# Nanobody substitutions against a sigma-70 region 4 protein

The target is an RNA polymerase sigma-70 region 4 domain-containing protein.

Target sequence: MGGTNVDLTKDTRKYTQKYSLSSAAGVKALLRDRHRIGARRFKGDTAASDIIIDLHSAIESACLTERQAEAVALVYGLDVTQAEAARVMGVSQPAVAQFTDEAAERIAAVYQRWNYGEITVELEGNGATDEIV

Starting nanobody, numbered sequentially: QVQLQESGGGLVQPGGSLRLSCAASGFTVRDHLMSWVRQAPGEGREWVSSIKPRGGKQYYADSVKGRFTIARDNVKNTLYLLMDSLKSDDTAVYYCARLDPRTTGDLASWGQGTQVTVSS

Co-folded model of the target and the binder:
């Protein structure tokens, strides 16, 4: 069989996800998927553990402002909408979008300085918290 | 080590009330943004309520505003969600969360959840 994991049923959804961490969009995708990647640590996936450790280090090294850090934690940590995050933060929804965009750019800049490159993770999209959007 | 343990869930009829508790250890609840988030079967997570550190300003999703109250007991280091006028749409696993924007890199620390079922 080739290197592809073809899912012939809707109930077994394995796939390969790539993240280009030199861009804000790639960083946002990683932040969105971090729970699924983190779950693989409990299956003995040491590469997934390294990715999560490096993500935590990248966030710390990004020197986010207080508002940027709060927005990222609300939107990606709690999975709240930008509108809900705006209410909690006492700012406009466009300001939340700006904070998360700026945070993702700062995190991507850290990955660029590390010469981290693209990463690839095997994920499962099945279960109670399917986040494959 | 940070630990969050939810309790107080159960089966309740529509119009009923419940109080959820989240016992915290390894940190001081008052010093962190604390939240309740719920997840219904087959759905994504839905933010319910948050309480800000120290001053304790409270925030609610529109779907629960006026029916739910977030509170904390700083002596017991415990977060509460007081739920009144429960509806079938409130059926979910309810999670307690601490916002962790910078220190652990996990963005939030989560409890194991407590099931709330609103049904006849």
């Amino acid at each position: 069989m080739g290197g592809t994991n073809v899912d012939l049923t809707k109930d077994t959804r394995k796939y390969t996800q790539k993240y280009s961490l030199s861009s804000a969009a790639g960083v946002k995708a990683l932040l969105r998927d971090r729970h699924r990647i983190g779950a693989r640590r409990f299956k003995g996936d040491t590469a997934a553990s390294d990715i999560i450790i490096d993500l935590h280090s990248a966030i710390e090294s990004a020197c986010l402002t207080e508002r940027q850090a709060e927005a990222v934690a609300l939107v990606y940590g709690l999975d709240v909408t930008q509108a809900e995050a705006a209410r909690v933060m006492g700012v406009s929804q466009p300001a939340v979008a700006q904070f998360t965009d700026e945070a993702a750019e700062r995190i991507a800049a850290v990955y660029q300085r590390w010469n981290y490159g693209e990463i690839t993770v095997e994920l499962e999209g099945n279960g109670a918290t399917d986040e494959i959007v | 080590q940070v630990q969050l343990q939810e309790s107080g869930g159960g089966l309740v009829q529509p119009g009923g009330s419940l109080r959820l508790s989240c016992a915290a250890s390894g940190f001081t609840v008052r010093d962190h943004l604390m939240s309740w988030v719920r997840q219904a079967p087959g759905e994504g997570r839905e933010w319910v309520s948050s309480i800000k550190p120290r001053g304790g300003k409270q925030y609610y999703a529109d779907s629960v505003k006026g029916r739910f109250t977030i509170a904390r007991d700083n002596v017991k280091n415990t977060l509460y969600l007081l739920m009144d006028s429960l509806k079938s749409d409130d059926t979910a696993v309810y999670y307690c969360a601490r916002l962790d924007p910078r220190t652990t890199g996990d963005l939030a620390s989560w409890g194991q959840g407590t099931q709330v079922t609103v049904s006849s």

Every structure and binding effect described here comes from computation, not experiment.

## L33→Y

Q: What does tyrosine do at the binder's CDR1 position 33?

A: L33→Y is predicted to impair binding, so the starting design remains the baseline. Leucine only grazes target E70 and V88, whereas tyrosine packs against both and hydrogen-bonds to E70. Binder D106 stops packing against target H56, so the larger ring may disturb the fit elsewhere.

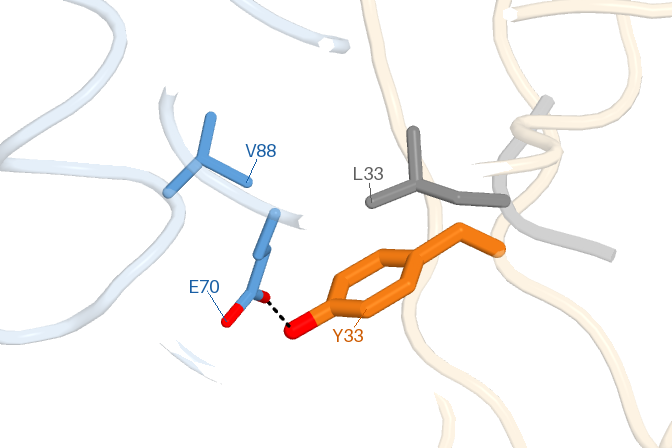
L33→Y near target E70 and V88, with the old side chain gray, the new one orange and target residues blue. Here and below, any dashes link polar atoms that lie close in one sampled model; the discussion ignores those that don't recur across predictions.

## L107→N

Q: How does asparagine fare at CDR3 position 107?

A: L107→N brings a large predicted loss. Leucine lies against target R34, V72, A73, Y76 and G77, while asparagine keeps only A73. A polar amide is probably a poor match for this mostly nonpolar helical patch.

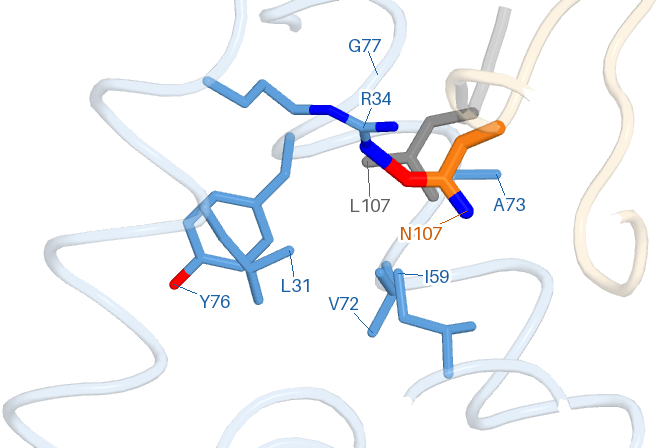
L107→N with target residues including R34, V72, A73, Y76 and G77.

## L99→N, T104→E, G105→S

Q: What happens when CDR3 becomes more polar?

A: Together, L99→N, T104→E and G105→S are computed to be strongly unfavorable. In the baseline, L99 rests on target A73, L74 and L78, and the backbones of T104 and G105 hydrogen-bond to target H56. The candidate cannot be placed reliably, and no single substitution can be blamed.

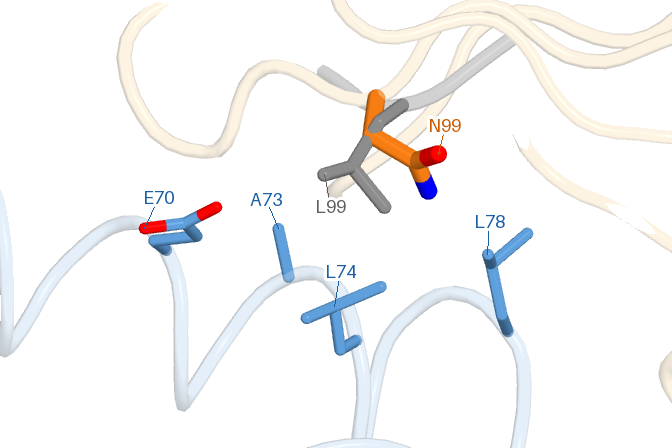
L99→N beside target E70, A73, L74 and L78.

## L99→K

Q: What about a positive charge at CDR3 position 99?

A: L99→K underperforms severely in silico, yielding no trustworthy complex. Burying a charge where leucine meets target A73, L74 and L78 is likely to be costly.

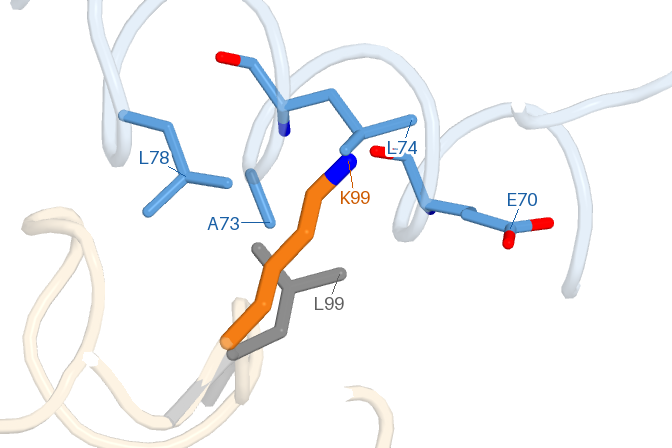
L99→K, laid onto the baseline pose, near target E70, A73, L74 and L78.

## S35→R, Y59→G, D106→L

Q: How does a candidate altered in every CDR compare?

A: S35→R, Y59→G and D106→L are jointly predicted to impair binding greatly. Originally, S35 skims target L78, Y59 leans on target R87 and V88, and D106 hydrogen-bonds to target H56. The new arrangement is too uncertain to interpret, though crowding by arginine or removal of those contacts could contribute.

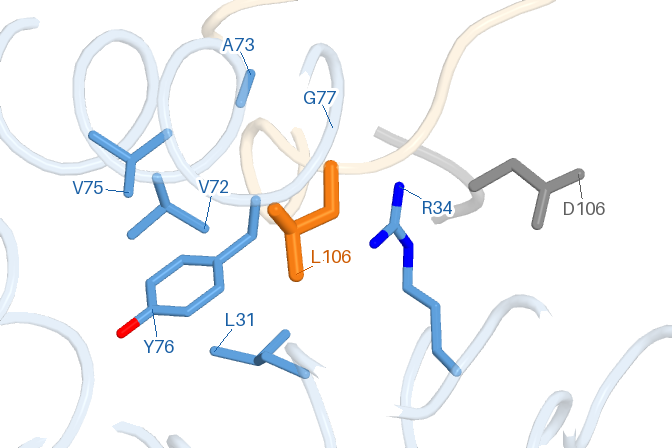
D106→L, laid onto the baseline pose, with target residues including R34, V72 and Y76.

## K52→R, R102→F, T104→L

Q: What comes of pairing a CDR2 arginine with a more hydrophobic CDR3?

A: K52→R, R102→F and T104→L leave predicted binding about the same and are not kept. R52 adds a salt bridge to target E70, and F102 meets target E60. L104 shifts its backbone hydrogen bond from target H56 to R34 and packs against R34, I59, V72 and A73. Binder D106 loses its hydrogen bond to H56, so gains and losses may cancel.

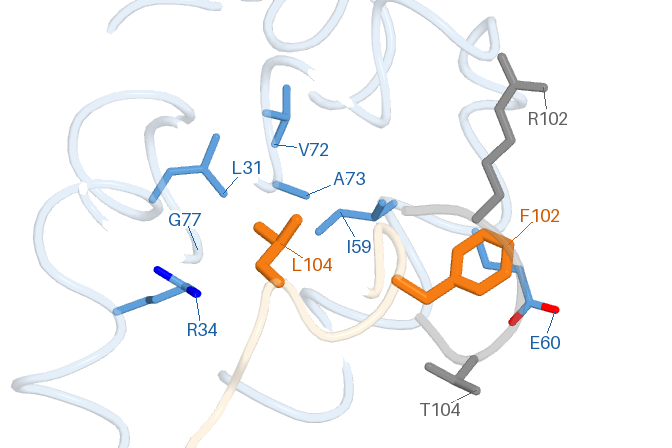
T104→L and R102→F, with the old binder laid onto the new pose, near target R34, I59, E60 and V72.

## P101→I

Q: Does it matter if isoleucine replaces the CDR3 proline?

A: P101→I is computed to be roughly neutral. Isoleucine keeps proline's contact with target A69 and also reaches E70, but the extra packing apparently adds little.

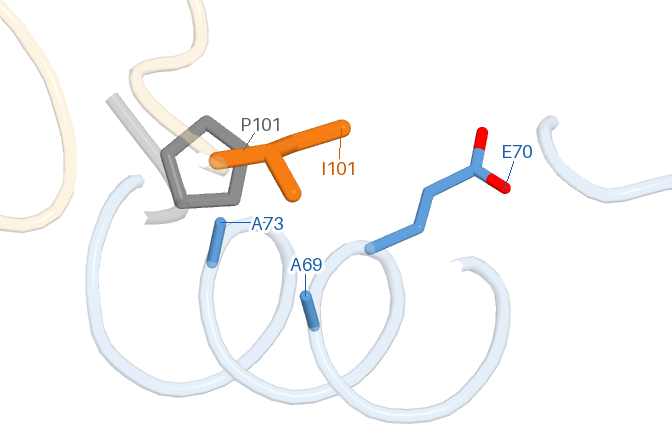
P101→I beside target A69, E70 and A73.

## A97→E

Q: What does glutamate do at the base of CDR3?

A: A97→E produces a large predicted loss. Alanine sits just within reach of target L78, and the candidate has no dependable placement. A longer, charged side chain may be hard to accommodate beside that leucine.

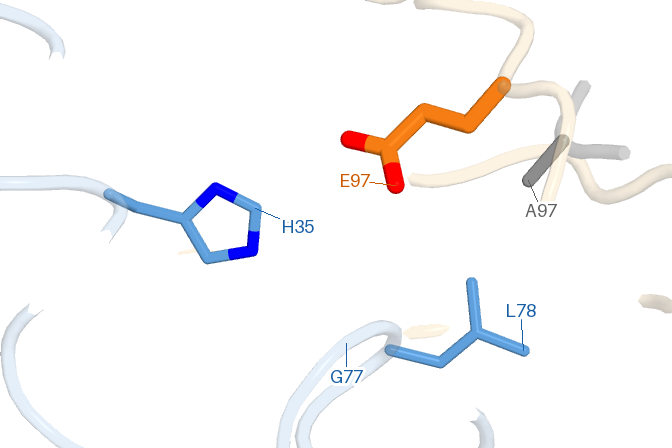
A97→E with target H35, G77 and L78.

## Y59→F, G105→Y, D106→S

Q: How do these CDR2 and CDR3 substitutions combine?

A: Y59→F, G105→Y and D106→S about match the baseline in silico and are not retained. F59 still packs against target R87 and V88, suggesting the hydroxyl is dispensable. Y105 keeps glycine's backbone hydrogen bond to target H56, and S106 bonds to H56 through its backbone too. Such bonds may explain the tolerance for different side chains.

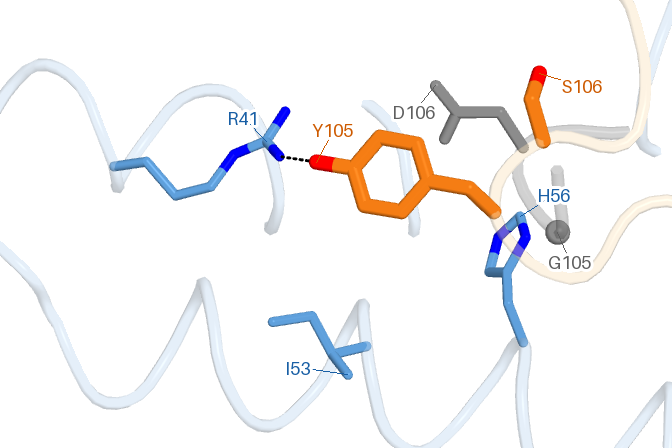
D106→S and G105→Y near target R41, I53 and H56.

## A108→V

Q: What follows from a branched side chain at CDR3 position 108?

A: A108→V is predicted to improve binding and enters the baseline. Alanine hardly reaches target G77 and L78, while valine packs against both. Its extra methyl groups probably fill space at this nonpolar helix end.

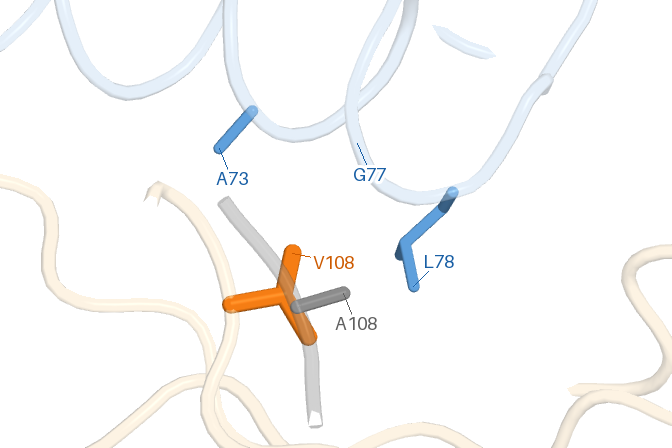
A108→V beside target A73, G77 and L78.

## D106→E

Q: What does a longer acid do at CDR3 position 106?

A: D106→E makes little predicted difference, so aspartate stays. A hydrogen bond to target H56 gives way to packing, possibly an even trade. Elsewhere, binder R102 gains contact with target A69, while binder R45 and L107 shed some contacts.

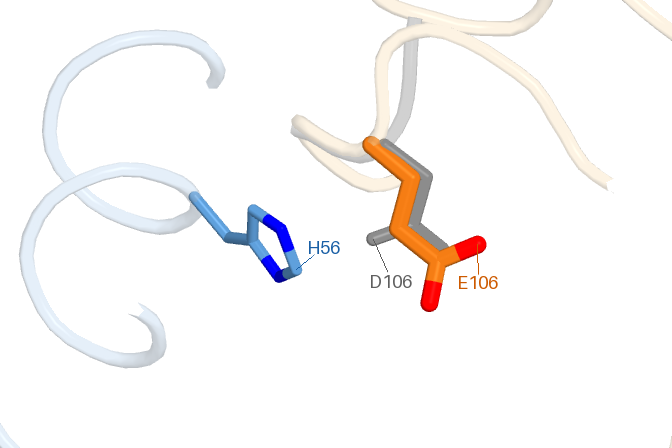
D106→E next to target H56.

## K52→R

Q: How does the CDR2 arginine behave on its own?

A: K52→R is computed to be favorable and joins V108 in the baseline. Arginine keeps lysine's hydrogen bond to the backbone of target V88 and adds a salt bridge to E70. Its broad guanidinium group seems suited to serving both partners. In the earlier combination, the accompanying substitutions may have masked this benefit.

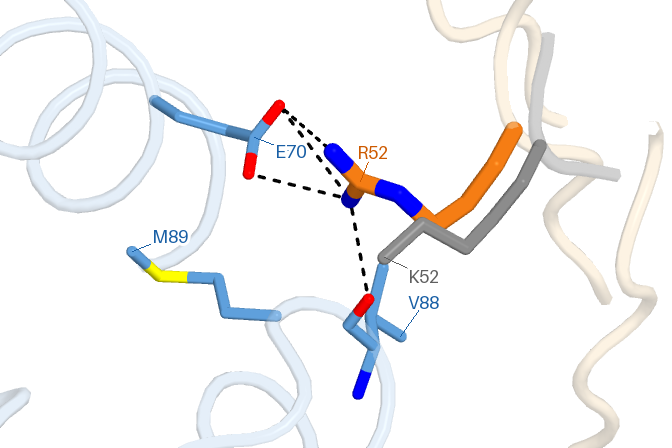
K52→R with target E70, V88 and M89.

## L99→W

Q: How does tryptophan compare with leucine at CDR3 position 99?

A: L99→W is predicted to impair binding sharply. Tryptophan keeps target A73 but exchanges L74 and L78 for A69 and E70, and binder L107 loses its contact with A73. The ring seems too bulky for leucine's niche, despite being hydrophobic.

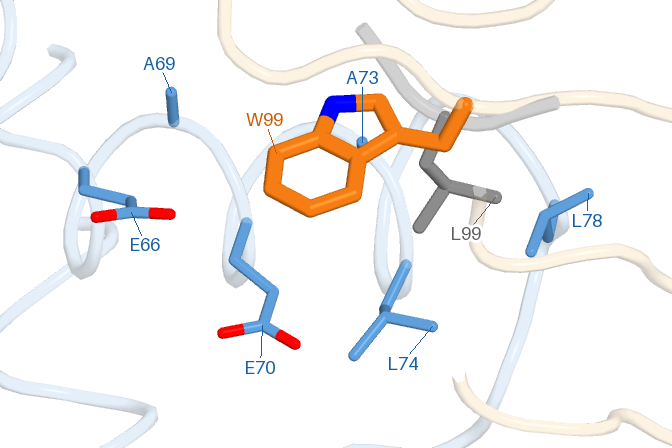
L99→W among target A69, E70, A73, L74 and L78.

## D106→E with R52 present

Q: What does glutamate at position 106 do in the updated baseline?

A: D106→E is again about neutral in silico and is set aside. Packing against target H56 persists without the hydrogen bond, suggesting that bond contributes little.

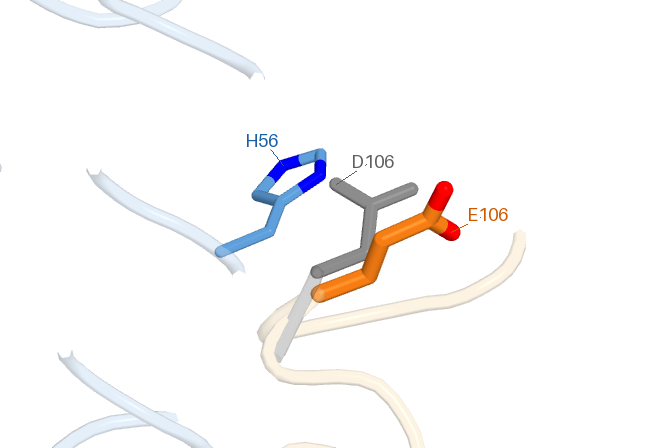
D106→E beside target H56.

## Y59→N, T103→S, D106→E

Q: What if that glutamate accompanies smaller residues in CDR2 and CDR3?

A: Y59→N, T103→S and D106→E deliver a predicted gain, and all enter the baseline. N59 keeps contact with target V88 and replaces tyrosine's packing against R87 with a hydrogen bond to its backbone. S103, like threonine, only brushes target E60, and E106 rests on target H56.

Binder L33 now meets target L74 and V88, and binder V37 meets L78, although binder L107 loses I59 and A73. N59 is a plausible contributor, but no candidate isolates it.

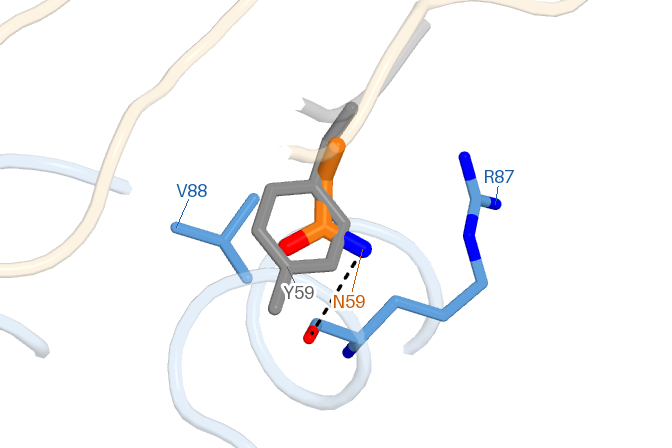
Y59→N with target R87 and V88.

## T104→P

Q: What is the effect of proline at CDR3 position 104?

A: T104→P underperforms in silico. In this baseline, threonine only grazes target H56 and E60, and proline grazes E60 alone, so direct contacts explain little. Proline's constrained backbone may shift the fit, since binder L33, V37 and R102 lose packing against target L74, L78 and L64, respectively.

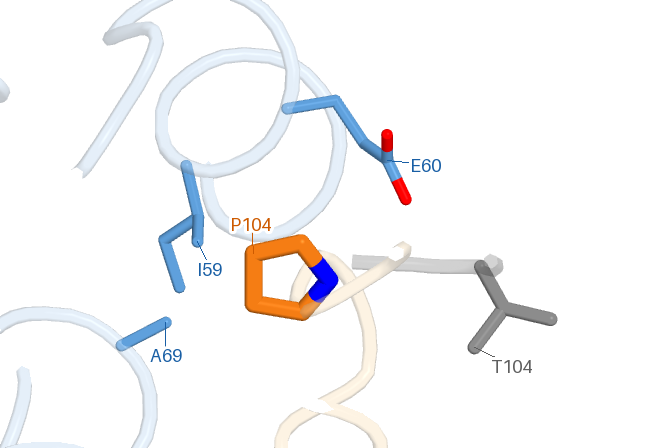
T104→P, with the old binder laid onto the new pose, near target I59, E60 and A69.

## L99→Y

Q: How does tyrosine fare at CDR3 position 99?

A: L99→Y is computed to be highly unfavorable. Tyrosine contacts target A69, E70 and A73 and hydrogen-bonds to the E70 backbone, but like tryptophan it gives up L74 and L78. The new bond apparently cannot replace a close nonpolar fit.

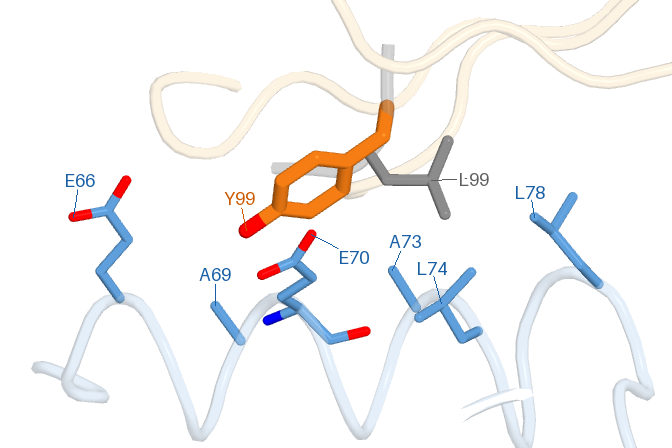
L99→Y among target A69, E70, A73, L74 and L78.

## S50→I, N59→F, V108→L

Q: What do larger hydrophobic residues in CDR2 and CDR3 bring?

A: S50→I, N59→F and V108→L leave predicted binding essentially level, and the baseline stands. I50 adds target L78 to serine's contact with V88. F59 trades the hydrogen bond to target R87 for packing, and L108 covers target G77 and L78 as valine does. Binder L33 and W47 lose contact with V88, perhaps offsetting the additions.

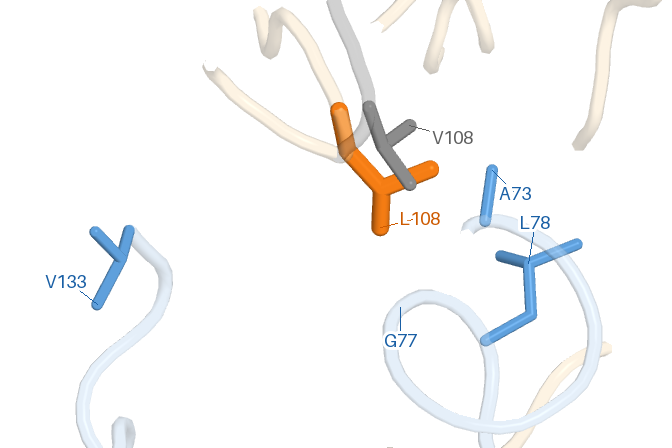
V108→L near target A73, G77 and L78.

## The resulting design

The best design overall carries K52→R, Y59→N, T103→S, D106→E and A108→V. It far outperforms the starting nanobody in silico, and its interface is modelled with confidence.

Final sequence: QVQLQESGGGLVQPGGSLRLSCAASGFTVRDHLMSWVRQAPGEGREWVSSIRPRGGKQNYADSVKGRFTIARDNVKNTLYLLMDSLKSDDTAVYYCARLDPRSTGELVSWGQGTQVTVSS

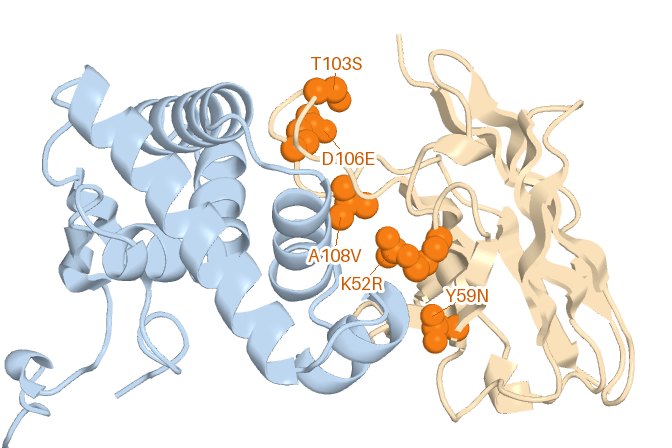
The whole final complex, with the target pale blue, the binder pale orange and side chains that differ from the start as orange spheres.

## What this target wants from a binder

The predictions favor aliphatic side chains against the target's helical surface from V72 to L78. Binder position 99 prefers leucine to every alternative tried, apparently because it fits against target L74 and L78. Leucine is also strongly preferred to asparagine at binder position 107, and valine is preferred to alanine at 108.

Around that core, the predictions favor binder R52, which links target E70 with the V88 backbone. Binder N59, bonded to the backbone of target R87, belongs to a favorable combination. Framework residues R45, W47 and W110 also contact the target, though none is varied here. Binder position 101 accepts proline or isoleucine, and 106 accepts either acid.

In the binder, the predictions argue against lysine or large aromatic rings at 99, glutamate at 97, tyrosine at 33 and proline at 104. They favor preserving the nonpolar core over adding a hydrogen bond at its expense.